The target is a DUF4194 domain-containing protein from Gammaproteobacteria, possibly one domain of it. The site combines several helices with neighbouring strands and a loop, and the binder is a 65-residue minibinder. Nothing here is measured: all structures and effects on binding are computed.

Target sequence: MFKQVAEALLSGHFICPTAYPDAYDYLSQPANADKIDAFLKPLDRTLLSLDGEVYYAAYTVVDDSNRGPIREAFAEVRSQLRPVVEWMDMVMTALGQDMPIRARDEIRMTQLLNAIEHEPSLSEQLNRLTQLTLFKTSKTAISEQLSWVLQKLEQSGYLVKPNPQGSLYLATGKIDYLHRIIAFLNDAEALELDKHAANAEDVEQQELFL

Starting binder: MLSKEEKKELFEMLSKLLEKAIEKDDEDAMLKIFQLYRKVLSPDRFTDEEIKELKEKIRELKREL

At the start, binder helix 1 lies against target Phe184 and Ala188. Helix 2 pairs Glu27 and Asp28 with target Arg71 and Arg67, sets Leu31 and Phe34 against target Phe74, and continues toward target Tyr177 and Arg180. The following loop meets the target's strands. This design is the first lead, and each mutant is made from the current lead and compared with it.

Against the target, L14H/R38T makes for a far worse predicted binder. In the lead, Leu14 rests on target Phe184, while Arg38 hydrogen-bonds to target Tyr56, Tyr177 and the Ala57 backbone. The mutant cannot be placed reliably. Histidine's polarity and threonine's short reach are both plausible causes.

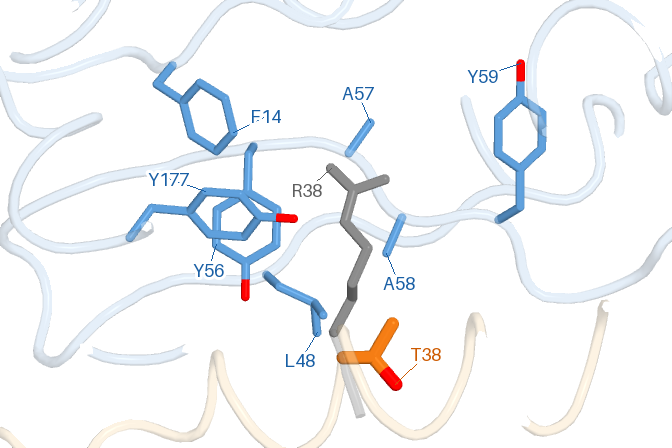
R38T near target Tyr56, Ala57 and Tyr177, with the old side chain gray, the new one orange and target residues blue. Dashes in these pictures mark polar contacts in a single prediction; the text follows the consensus of the predictions, so the two can differ.

The I22M/E27W/M30W mutant is modelled as a much poorer binder than the current lead. Binder Ile22 touches target Ala188 and Glu189, Glu27 forms a salt bridge with target Arg71, and Met30 grazes target Phe74. No dependable pose emerges afterwards; the missing charge or the bulk of two tryptophans may be responsible.

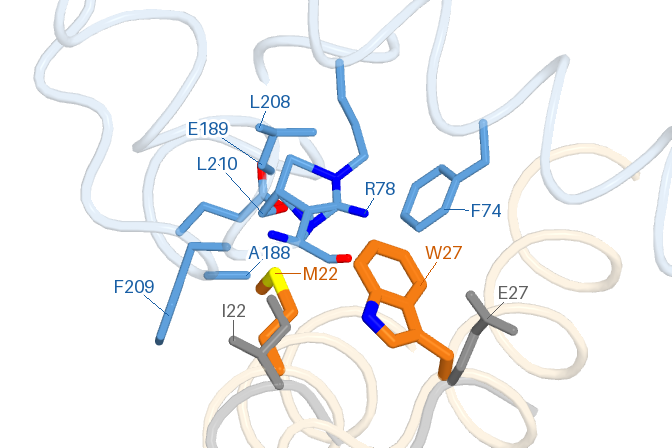
I22M and E27W laid onto the earlier design's pose, near target Phe74, Ala188 and Glu189.

The takeaway for S15K is that predicted binding improves. Binder Ser15 hydrogen-bonds to the backbone of target Phe184. Lysine gives up that bond but still lies against Phe184 and reaches target Asp187 for a salt bridge, a likely source of the gain. Binder Phe11 also settles against target Ala183 and Phe184. This mutant becomes the current lead.

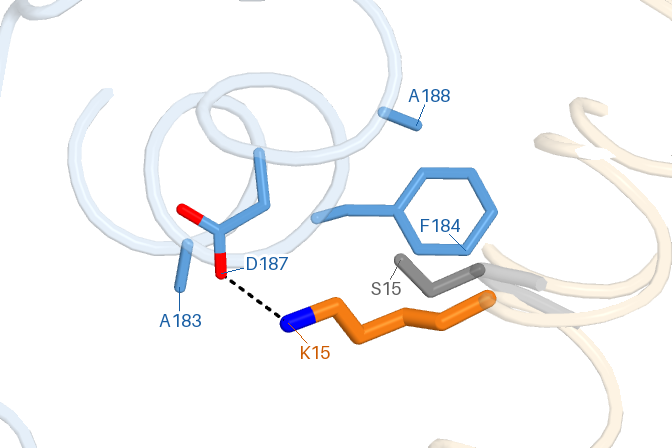
S15K beside target Ala183, Phe184 and Asp187.

Relative to the current lead, I22V/L31F greatly weakens the computed association. Binder Ile22 contacts target Ala188 and Glu189, and Leu31 nestles among target Ile70, Arg71 and Phe74. With the mutant's placement uncertain, valine could be too short, phenylalanine too large, or both.

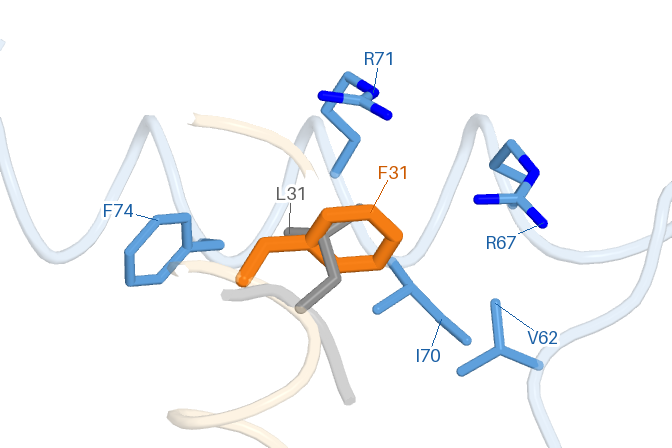
L31F among target Ile70, Arg71 and Phe74.

The outcome of F11E/S42T is a predicted loss of binding. Where binder Phe11 covers target Ala183, Phe184 and Leu210, glutamate only brushes Phe184. Binder Thr42 stays against target Leu48 and Ser49 but lacks serine's hydrogen bond to the Ser49 backbone. Helix 1 also sheds contacts with target Ala188 and Glu189. Either change could account for the decline.

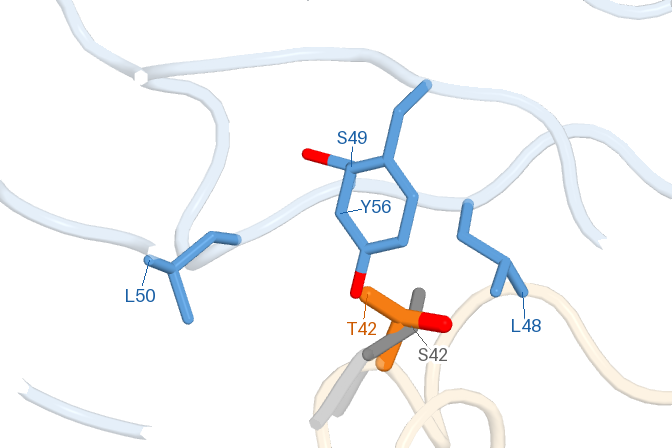
S42T beside target Leu48, Ser49 and Leu50.

For F11I/L31F, binding is expected to be far worse than the current lead's. The changes remove the binder's ring from target Ala183 and Phe184 and add one where leucine meets target Ile70 and Phe74. The new contacts cannot be trusted. Both mutants carrying L31F fare badly, which suggests crowding, although neither isolates it.

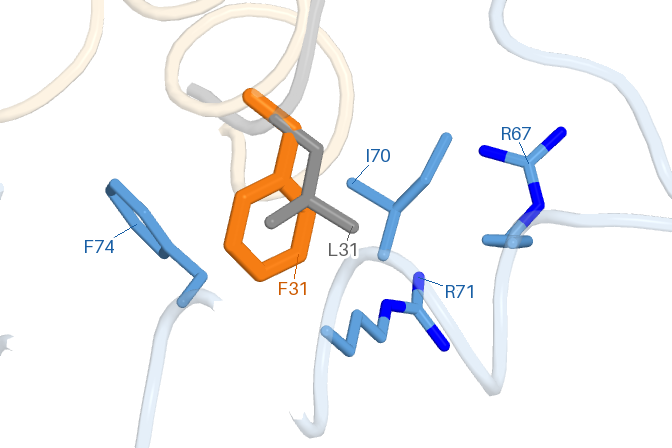
L31F with target Arg67, Ile70, Arg71 and Phe74.

Against the target, D44E/R45M makes for a better predicted binder. Binder Arg45 bridges to target Asp37 and hydrogen-bonds to the target's Leu47 backbone. Methionine drops both links and lies along target Leu47, Leu48 and Ser49, a stretch that may suit a flexible nonpolar chain. Binder Asp44 has no lasting contact, and Glu44 approaches the like-charged target Asp51, which hardly explains a gain. Meanwhile binder Lys39 replaces Lys57 in bonding to the target's Thr60 backbone. Both changes are carried forward.

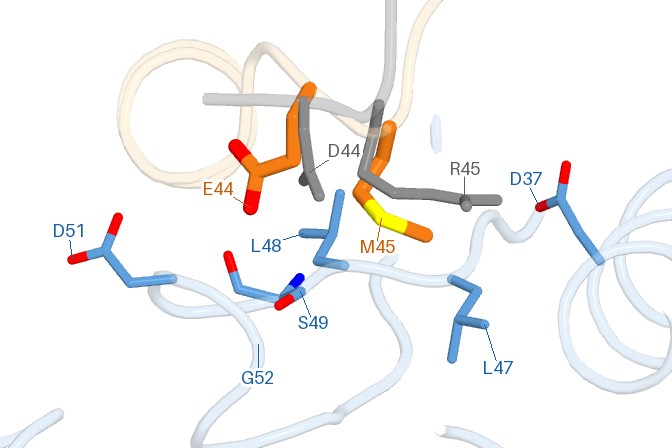
D44E and R45M near target Asp37, Leu47, Leu48 and Asp51.

The L41I/M45R mutant is computed to bind far less well than the current lead. Binder Ile41 keeps leucine's contacts with target Leu50 and Tyr177 but loses target Arg180. The restored Arg45 pairs with target Asp34 and Asp37 and bonds to the Leu47 backbone, leaving target Leu48 and Ser49. Together with the previous mutant, this suggests that covering the strand matters more here than adding salt bridges.

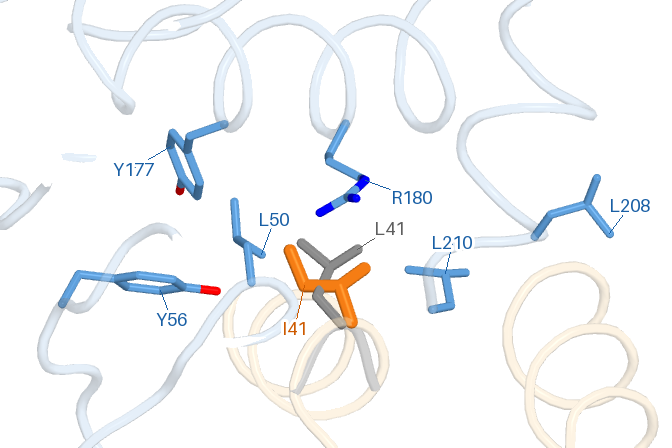
L41I near target Leu50, Tyr177 and Arg180.

The takeaway for K4S/K8V is that predicted binding deteriorates sharply. Neither binder position holds a steady contact with the target before or after, so the contacts do not explain this result.

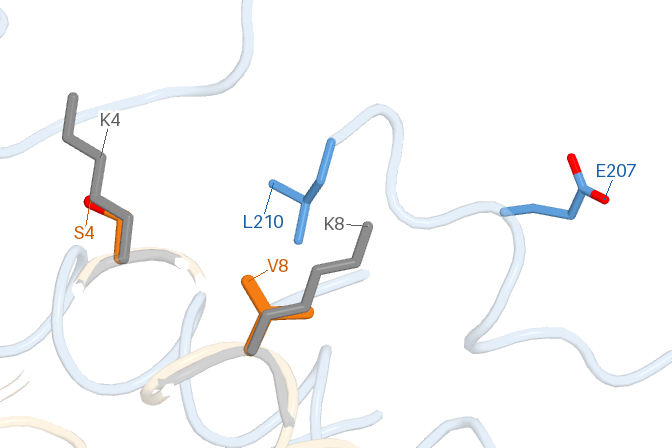
K4S and K8V with target Glu207 and Leu210.

Relative to the current lead, L18Y/Y37F greatly strengthens the modelled association. Binder Leu18 touches target Phe184 and Ala188. Tyrosine keeps both, extends to target Phe74 and Leu185, and hydrogen-bonds to target Glu189. Binder Phe37 retains the old ring's packing against target Arg180, Ile181 and Phe184 without its hydrogen bond to the Arg180 backbone, and binder Arg38 slips off target Tyr56. Tyr18, spanning two target helices, looks the likelier contributor, though it is not tested alone. The pair enters the lead.

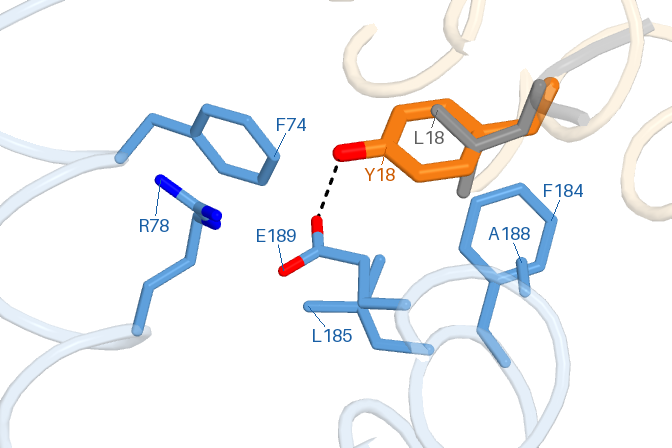
L18Y among target Phe74, Phe184, Leu185 and Glu189.

The outcome of L14F/Y18F/M30G is a large loss of predicted binding, with no credible bound arrangement. The changes enlarge binder Leu14 beside target Phe184 and remove the Tyr18 hydroxyl, the apparent partner of target Glu189. Binder Met30 only skims that glutamate, but glycine could destabilize helix 2. These effects cannot be separated.

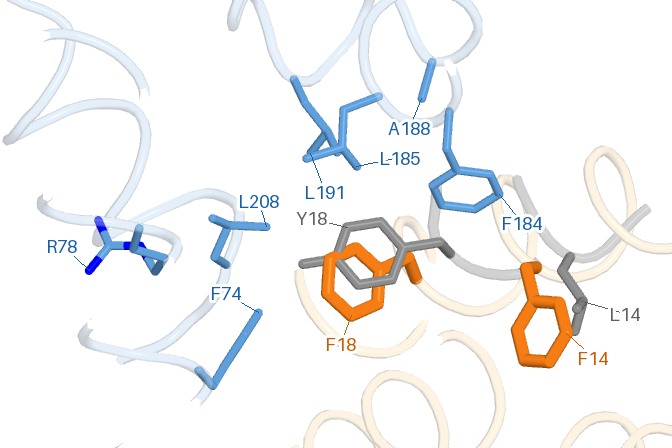
L14F and Y18F near target Phe74, Phe184 and Leu185.

For R38Q/L41E/E44N, binding is expected to be better than the current lead's. Binder Arg38 by now only leans on target Ala58, whereas glutamine meets target Tyr56 and hydrogen-bonds to Tyr177. Binder Glu41 trades leucine's packing against target Leu50 and Arg180 for a salt bridge with that arginine. Binder Asn44 disengages, losing glutamate's hydrogen bonds to target Ser49 and Asp51 but also its like-charge approach to Asp51. Better charge matching may outweigh the lost bonds, which include binder Lys39's to target Thr60. All three changes are kept.

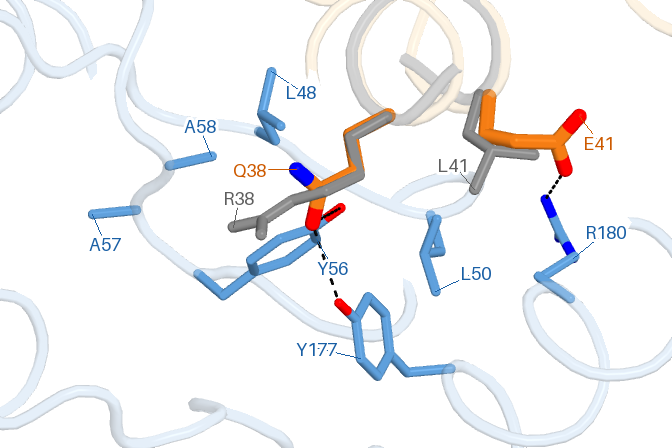
R38Q and L41E near target Tyr56, Tyr177 and Arg180.

Against the target, E19R/S42G makes for a much worse predicted binder. Binder Arg19 keeps glutamate's contact with target Ala188 and adds a salt bridge to target Asp187. Gly42, however, loses serine's hydrogen bond to target Ser49 and scarcely reaches the strand, while binder Gln38 leaves target Tyr56. A loosened loop could cost more than the new charge pair returns.

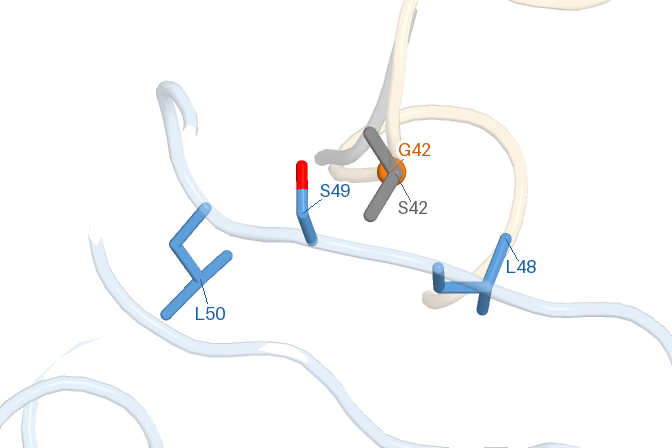
S42G beside target Leu48, Ser49 and Leu50.

The M30I/S42G mutant is modelled as a far weaker binder than the current lead. Binder Ile30 rests on target Phe74, where methionine has only glancing contacts with target Arg78 and Glu189. Gly42 again gives up the hydrogen bond and close packing at target Ser49, and binder Ile22 and Lys39 lose target Ala188 and Thr60, respectively. Two large losses with different companion changes cast suspicion on the shared glycine.

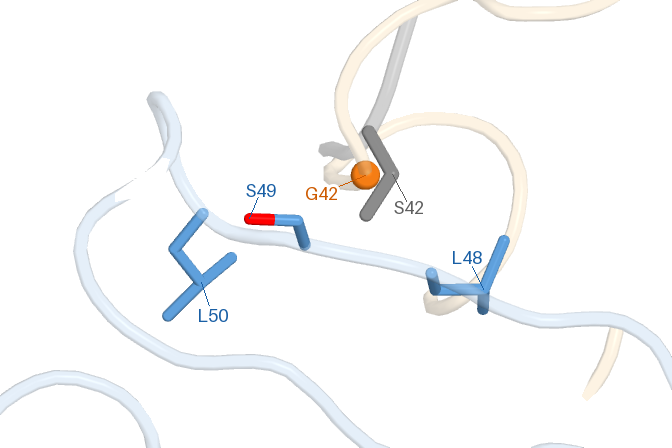
S42G with target Leu48, Ser49 and Leu50.

The outcome of F34W/E41I is a computed loss of binding. Binder Trp34 touches target Phe74 and Ile181, just as phenylalanine does. Ile41 exchanges the salt bridge for packing against target Leu50, Tyr177 and Arg180, and binder Gln38 loses contact with target Tyr56. The missing charge pair is a reasonable explanation, though tryptophan's bulk may contribute.

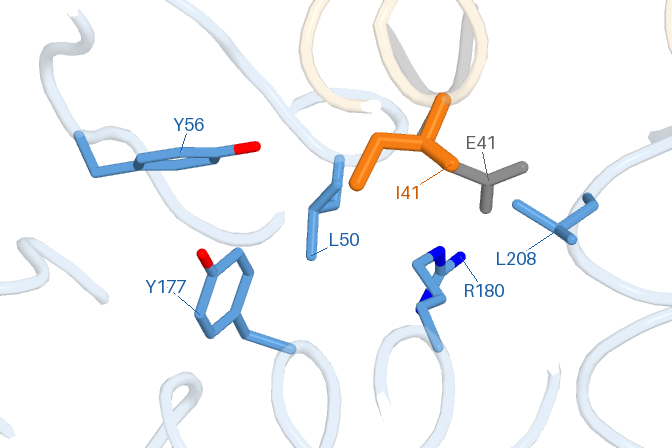
E41I near target Leu50, Tyr177 and Arg180.

The best design overall carries S15K/L18Y/Y37F/R38Q/L41E/D44N/R45M and is predicted to bind far better than the start, with a confidently modelled interface.

Final binder: MLSKEEKKELFEMLKKLYEKAIEKDDEDAMLKIFQLFQKVESPNMFTDEEIKELKEKIRELKREL

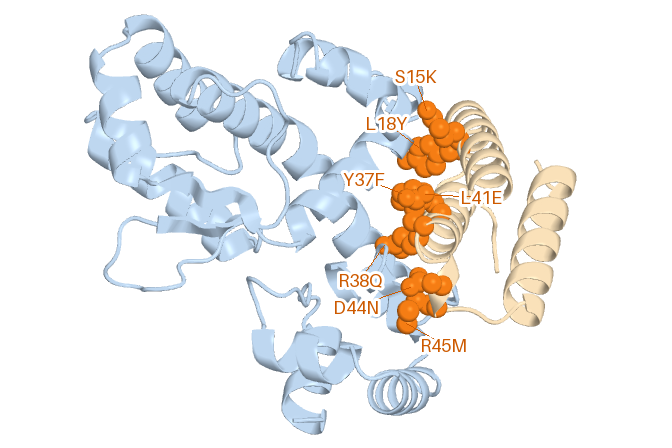
The final complex, with the target pale blue, the binder pale orange and side chains that differ from the start as orange spheres.

The predictions favor a binder that surrounds target Phe184 with nonpolar side chains, here Phe11, Leu14, Ile33 and Phe37, and covers target Phe74 with Leu31 and Phe34. A tyrosine at binder position 18 joins these patches and hydrogen-bonds to target Glu189. Around this core they favor complementary charges: binder Lys15, Glu27, Asp28 and Glu41 face target Asp187, Arg71, Arg67 and Arg180, respectively. Toward the strands, the preferred binder offers Gln38 to target Tyr177, Ser42 to the backbone of target Ser49 and Met45 to target Leu47 and Leu48, with a neutral residue at binder position 44.

On the binder, the predictions argue against phenylalanine at 31, isoleucine at 41, glycine or threonine at 42, and the tested replacements of Phe11 and Leu14. They also disfavor K4S/K8V, for reasons the contacts leave open. Only S15K is tested alone, so the other preferences are inferences from combined changes and modelled contacts.